# Substitutions in a minibinder against UPF0102 protein KC678_05415

The binder covers an exposed strand edge and the neighboring helical surface of UPF0102 protein KC678_05415 from a Candidatus Dojkabacteria bacterium. All structures and binding changes described here are computational predictions, not measurements.

Target sequence: MDTRLQGGVFEYIACKYLQRKGYKLIQKNFYTKVGEIDLIFKDKDLTIFVEVKGLTKSFNNLLETVSKRKKKRLLATIYKWLLVNNKQDTFWRIDFLGIILKENKYIVTHIQNIDMNSI

Starting binder: MRETIETRLYRITEETTKNEDGNDVTTVEFELLVASVLEDLSEEARAIFLAGVAGAVFDDENNVADVALPDEDGNPVRYRLRASDDGVEVERL

Co-folded model of the target and the binder:
Amino acid sequence: MDTRLQGGVFEYIACKYLQRKGYKLIQKNFYTKVGEIDLIFKDKDLTIFVEVKGLTKSFNNLLETVSKRKKKRLLATIYKWLLVNNKQDTFWRIDFLGIILKENKYIVTHIQNIDMNSI
Amino acid sequence: MRETIETRLYRITEETTKNEDGNDVTTVEFELLVASVLEDLSEEARAIFLAGVAGAVFDDENNVADVALPDEDGNPVRYRLRASDDGVEVERL
Repeated sequence: MDTRLQGGVFEYIACKYLQRKGYKLIQKNFYTKVGEIDLIFKDKDLTIFVEVKGLTKSFNNLLETVSKRKKKRLLATIYKWLLVNNKQDTFWRIDFLGIILKENKYIVTHIQNIDMNSI
Repeated sequence: MRETIETRLYRITEETTKNEDGNDVTTVEFELLVASVLEDLSEEARAIFLAGVAGAVFDDENNVADVALPDEDGNPVRYRLRASDDGVEVERL
């Protein structure tokens, strides 16, 4: 599968999953010079920053796929988004979605509220 | 808690647990139950169909759903999914 097409499919599945949970999409693919946020949703007054990862094997290593450097870049990007949108004093969290795509099925693993303090 | 929704075409199973760090972890499995749906689809078309079914509601008269996915340049490419008891077609629009 073309890696560019696979990324679009994974983000589409993630969006539909989160919308079915009742979250509202704010923005896709927020880019800065230091990093990127895949999806941004809200649940009432809570802003949810979502990282989406296509997985080929196992969910056991989902959090291990996020390096310390990537965590720092993600946080810097989040703070920039909050500043640009005047949301610095609002509640927010980070969620991860791992998606395995198989021949006749897909599996979404959604980990809510990832702690980024382990820098 | 485990919940399952099943139709003739697909099954969705959802379960939420907590991991060792106390995070809520939700696993959702979407499975297509009609094997003939996928027999002639390329891997790419199959992935597009699964994504489309995840967010689509097929009406009874046409069993049609439209999906838009970005290409390599970020431009939306539209696909039409047609589903029946006899099979599924994927058409790029």

The binder's third strand pairs with target residues N104 to Q112, while its first helix lies against target L5, V9, Y12, I13 and Y106. Each variant is made from, and compared with, the best design so far, called the parent.

## E44Q/A54S

Predicted affinity decreases sharply. In the parent's first helix, E44 rests against target L5 and A54 against target Y106. The substitutions remove a charge and put a hydroxyl beside an aromatic ring, but the variant cannot be placed reliably, and either could be responsible.

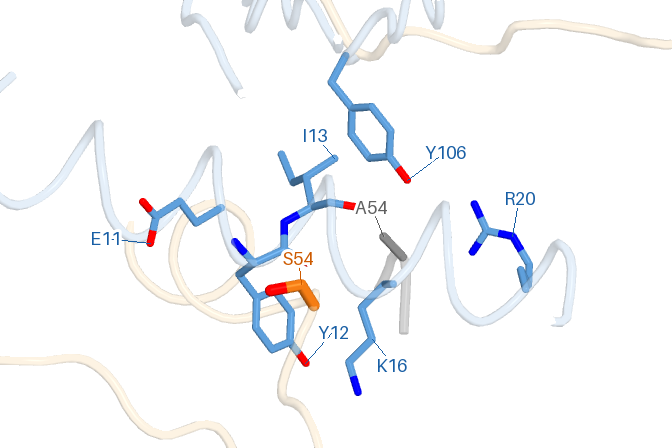
A54S overlaid on the parent's pose near target Y12, I13 and Y106, with the old side chain gray, the new one orange and target residues blue. Only one of the repeated predictions is pictured each time, with dashes for its possible hydrogen bonds; a bond that most other predictions lack is treated as absent in the text.

## L38N/R46I

Predicted binding is essentially unchanged, and the parent is kept. Loop residue L38 touches target N104 and helix residue R46 touches target E103, whereas neither replacement holds a persistent contact. Both contacts therefore appear dispensable.

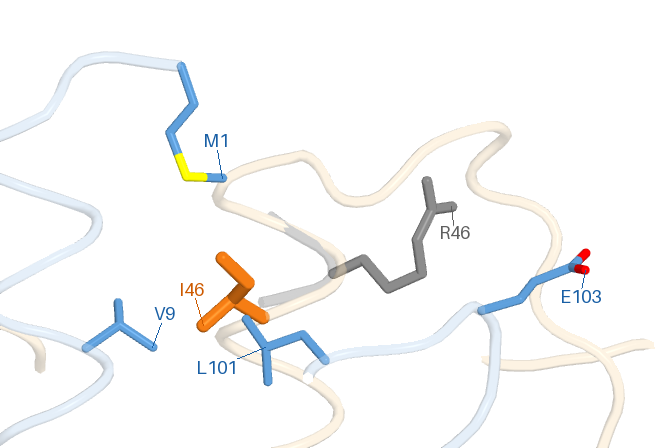
R46I with target M1, V9, L101 and E103.

## L32V/L38I

This pair is computed to be neutral and is not retained. V32, on the pairing strand, keeps the hydrogen bonds to target N104, plausibly because they use the binder's backbone. I38 preserves the loop's contact with N104, and binder E72 gains a backbone hydrogen bond to target R4.

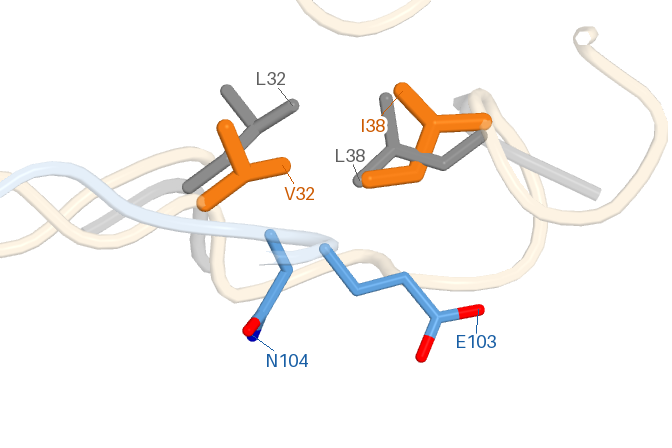
L32V and L38I with target E103 and N104.

## E29Q/R46M

The modelled interface deteriorates severely, leaving no dependable binding arrangement. Parent strand residue E29 lies against target K105 and I107 and forms a salt bridge with K105, which neutral glutamine cannot reproduce. The earlier tolerance of R46I casts suspicion on E29Q, although methionine at 46 may carry its own cost.

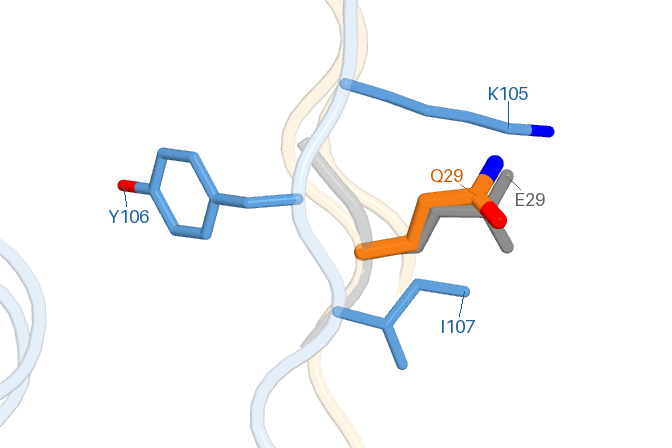
E29Q with target K105, Y106 and I107.

## E29D/F30P

Predicted binding is far weaker, and the binder's placement becomes uncertain. Parent F30 touches target Y106 and pairs with its backbone. Proline lacks an amide hydrogen and fits poorly within strands, so it probably disrupts that pairing. The shorter aspartate at 29 may also reach target K105 less easily.

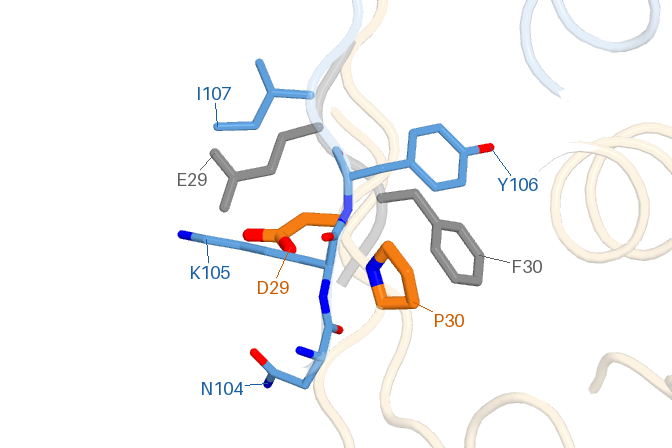
E29D and F30P overlaid on the parent's pose beside target N104, K105, Y106 and I107.

## V28L/D60P

Predicted affinity increases, and this variant becomes the parent. Like valine, strand residue L28 contacts target Y17 and pairs with the backbone of target V108, while binder E14 gains a salt bridge to target R20. Position 60 makes no lasting target contact before or after. Leucine may fill the space beside Y17 better, or proline may stiffen its loop.

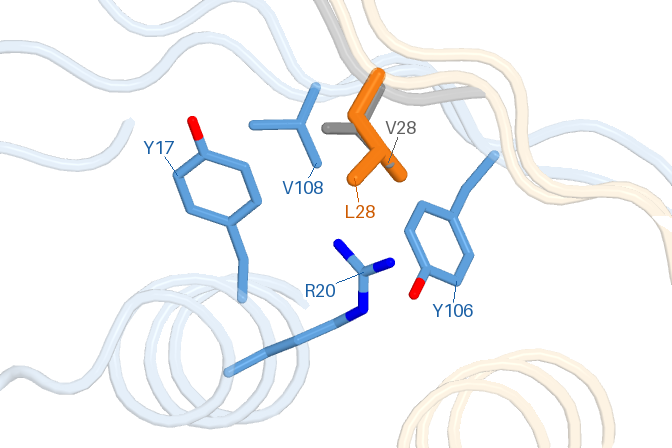
V28L with target Y17, R20, Y106 and V108.

## D40G/V88L

The modelled interface improves, and both substitutions are carried forward. Neither loop position 40 nor position 88, in the sixth strand, engages the target in either design. Binder F58, however, now lies against target K16 and R20, whose long side chains can accommodate an aromatic ring. This suggests an indirect adjustment of the binder's fold.

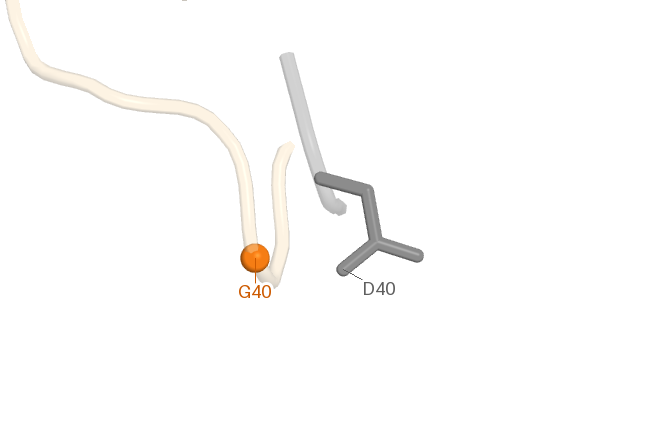
D40G, with no target residue close enough to be drawn.

## A35E/E44L

This combination is computed to be strongly unfavorable. Loop residue A35 has no regular target contact, whereas E35 touches and hydrogen-bonds to target N104. L44 keeps the contact with target L5 and removes a negative charge near target D2. These apparently helpful changes do not explain the result.

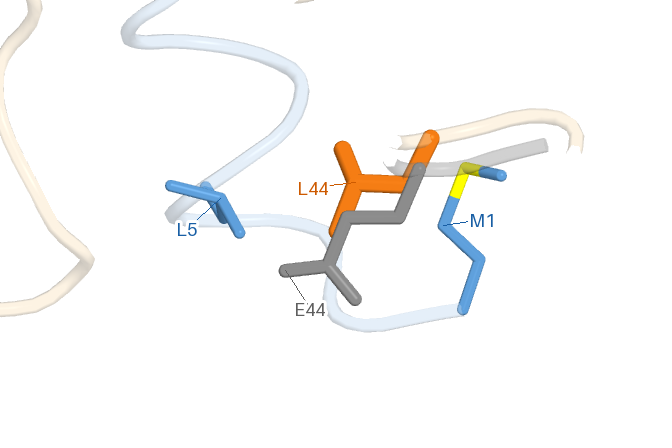
E44L with target M1 and L5.

## N23Q/L50F

Predicted affinity stays about level, so the parent stands. Strand residue Q23 still touches target I111 and hydrogen-bonds to the backbone of target N113, but loses the bond to Q112. In the helix, F50 adds target L101 to leucine's contacts with N104, K105 and Y106. Nearby contacts shift, with binder F58 leaving target K16, so gains and losses may cancel.

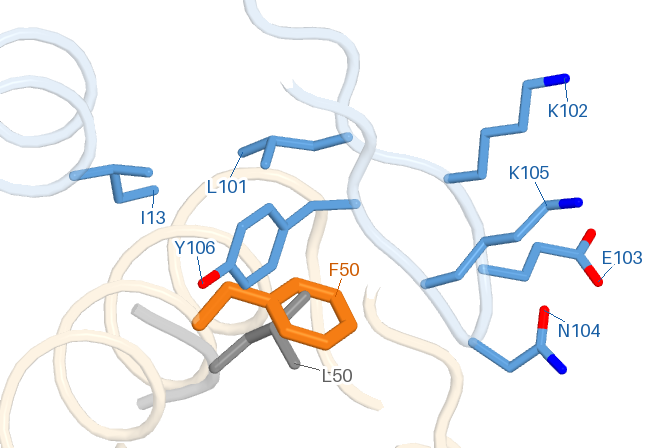
L50F with target I13, L101, N104, K105 and Y106.

## E44I/R46M

These substitutions are expected to reduce affinity greatly. I44 touches target M1 instead of L5, M46 only grazes target E103, and binder L38 loses target N104. Every replacement of E44 so far accompanies a large predicted loss despite relieving the like-charge approach to target D2, although none is tested alone.

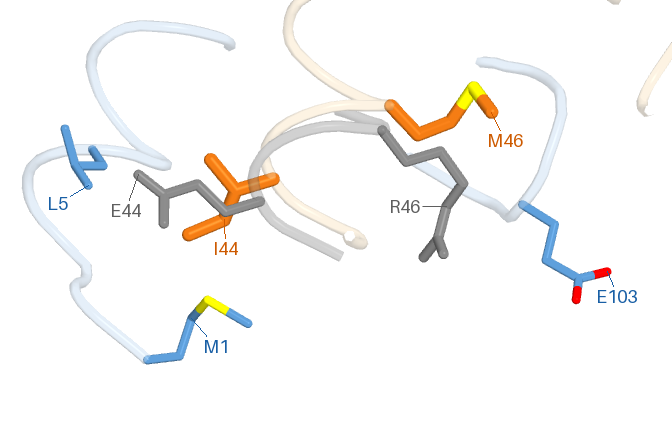
E44I and R46M with target M1, L5 and E103.

## F30M/A35Q

Predicted binding is weaker. M30 retains both the backbone pairing and the side-chain contact with target Y106, and Q35 reaches target N104, which alanine does not. Flexible methionine may support the strand less well than phenylalanine, or the loop may prefer a small residue at 35, as A35E/E44L also hints.

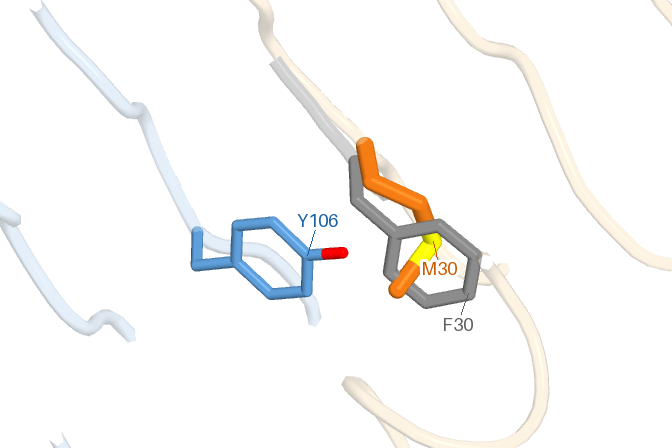
F30M with target Y106.

## I12L

This substitution is expected to enhance affinity and joins the parent. Binder I12, in the second strand, has no sustained target contact, and leucine only brushes target R20. Target Y106 exchanges its side-chain contacts with binder F30 and A54 for one with A51 and a hydrogen bond to the A47 backbone. Binder F58 also reaches target Y17. The benefit probably comes from a reseating of the binder's helix.

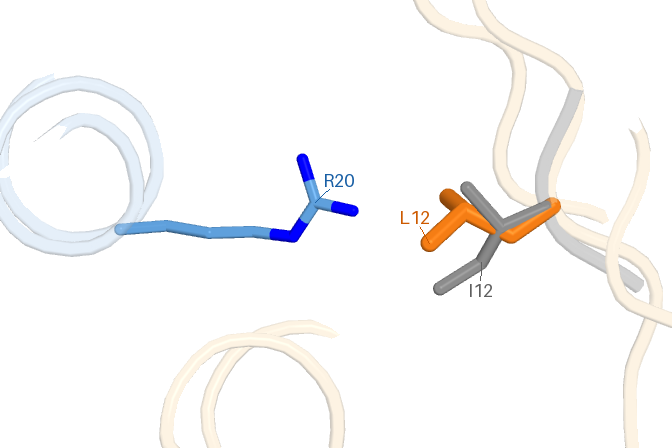
I12L with target R20.

## E31M/D59P

The pair is computed to be highly unfavorable, and no reliable complex emerges. Parent strand residue E31 lies against target K105, while loop residue D59 lightly touches target K16. Removing both acids may cost electrostatic attraction, and proline could distort the turn after the helix.

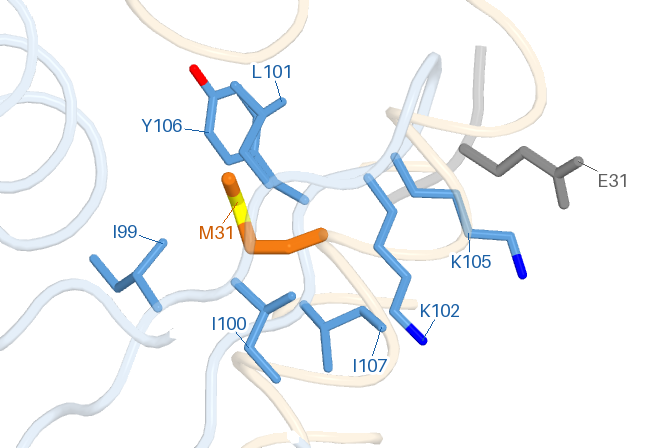
E31M overlaid on the parent's pose near target L101, K105, Y106 and I107.

## L50M/F58R

Predicted affinity falls steeply, and the binding arrangement is unresolved. In the parent helix, L50 contacts target N104, K105 and Y106, and F58 contacts target K16, Y17 and R20. Arginine would bring positive charge between two basic residues, a plausible penalty, though the more flexible M50 may contribute.

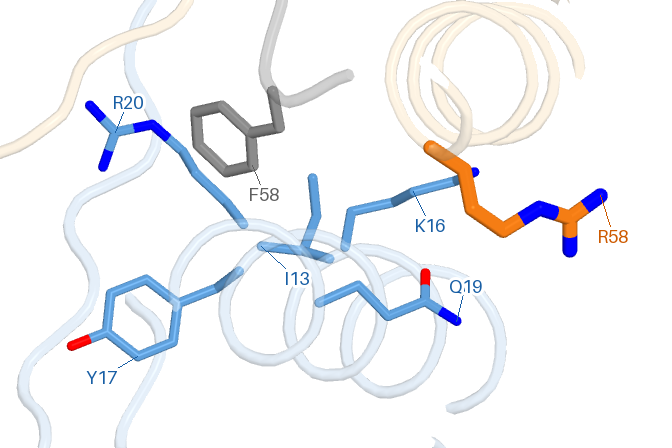
F58R overlaid on the parent's pose near target K16, Y17 and R20.

## L50F

The modelled interface deteriorates substantially. F50 touches the same target residues as leucine, but binder A47 and A51 lose their interactions with target Y106, and A51 also leaves target I13. Gains elsewhere, including binder F30 returning to Y106, do not compensate. Since L50F is tolerated alongside N23Q before I12L, the ring may conflict specifically with the newer helix position.

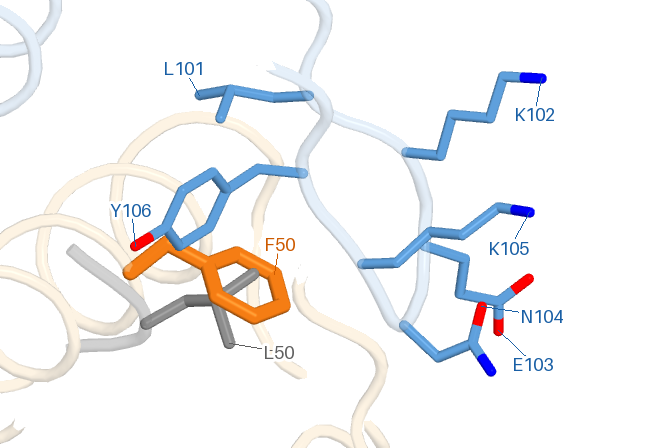
L50F with target L101, N104, K105 and Y106.

## G55Y

Predicted binding is much weaker. Helix residue G55 just approaches target Y12 and K16, whereas tyrosine lies against K16. Target Y106 again loses binder A47 and A51, reverting to F30 and A54. The bulky ring probably prevents the helix from sitting as it does in the parent.

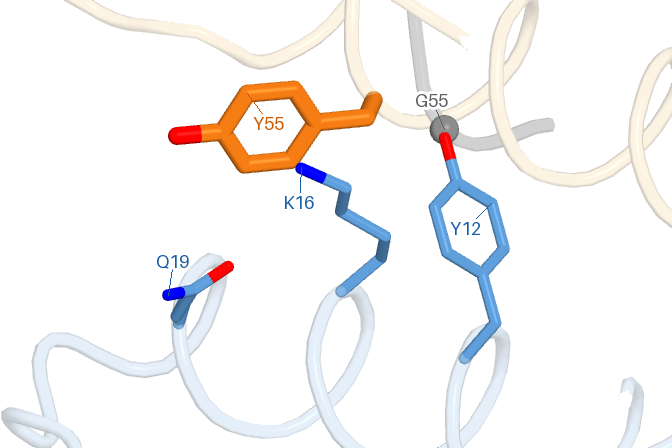
G55Y with target Y12, K16 and Q19.

## T27R/I48R

A large decrease in affinity is predicted. Strand residue T27 skims target I107, V108 and T109, and R27 settles against I107. In the helix, I48 contacts target L5, but R48 only grazes target Y12. Binder A47 and A51 lose target Y106, and F58 loses target K16. Trading a hydrophobic contact for a charge may unseat the helix, though neither arginine is tested separately.

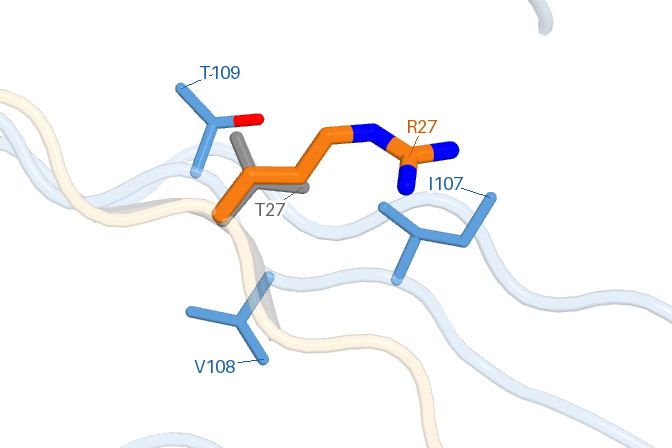
T27R with target I107, V108 and T109.

## Final design and target preferences

The best design carries I12L/V28L/D40G/D60P/V88L, and its predicted binding is far stronger than that of the starting binder, with a confidently modelled interface.

Final binder: MRETIETRLYRLTEETTKNEDGNDVTTLEFELLVASVLEGLSEEARAIFLAGVAGAVFDPENNVADVALPDEDGNPVRYRLRASDDGLEVERL

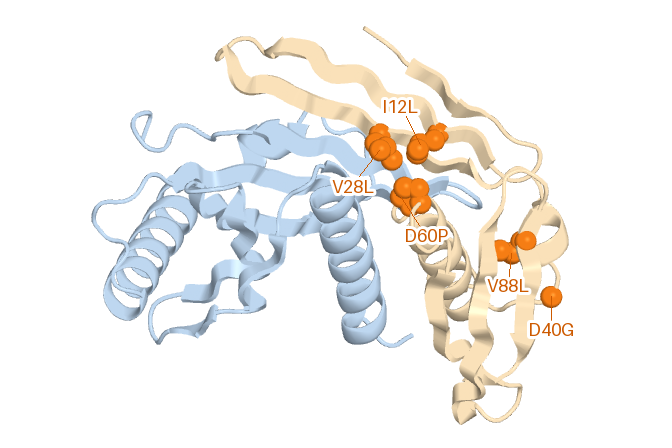
The final complex, with the target pale blue, the binder pale orange and side chains that differ from the start shown as orange spheres.

The predictions favor an unbroken binder strand in which positions 24, 26, 28, 30 and 32 pair with target Q112, H110, V108, Y106 and N104. The preferred designs have leucine at 28 against target Y17, phenylalanine at 30, and glutamates at 29 and 31 near target K105. Proline within this strand is best avoided.

On the binder's helix, the predictions favor I48 against target L5, leucine at 50, small residues at 47, 51, 54 and 55, and aromatic F58 against target K16, Y17 and R20. Binder L12 appears to help position this helix, and E14 pairs its charge with target R20. Bulk at 55 is unfavorable on its own, as is phenylalanine at 50 in the final background. Evidence from paired substitutions also argues, less firmly, against arginine at 27, 48 or 58 and against replacing A35 or E44.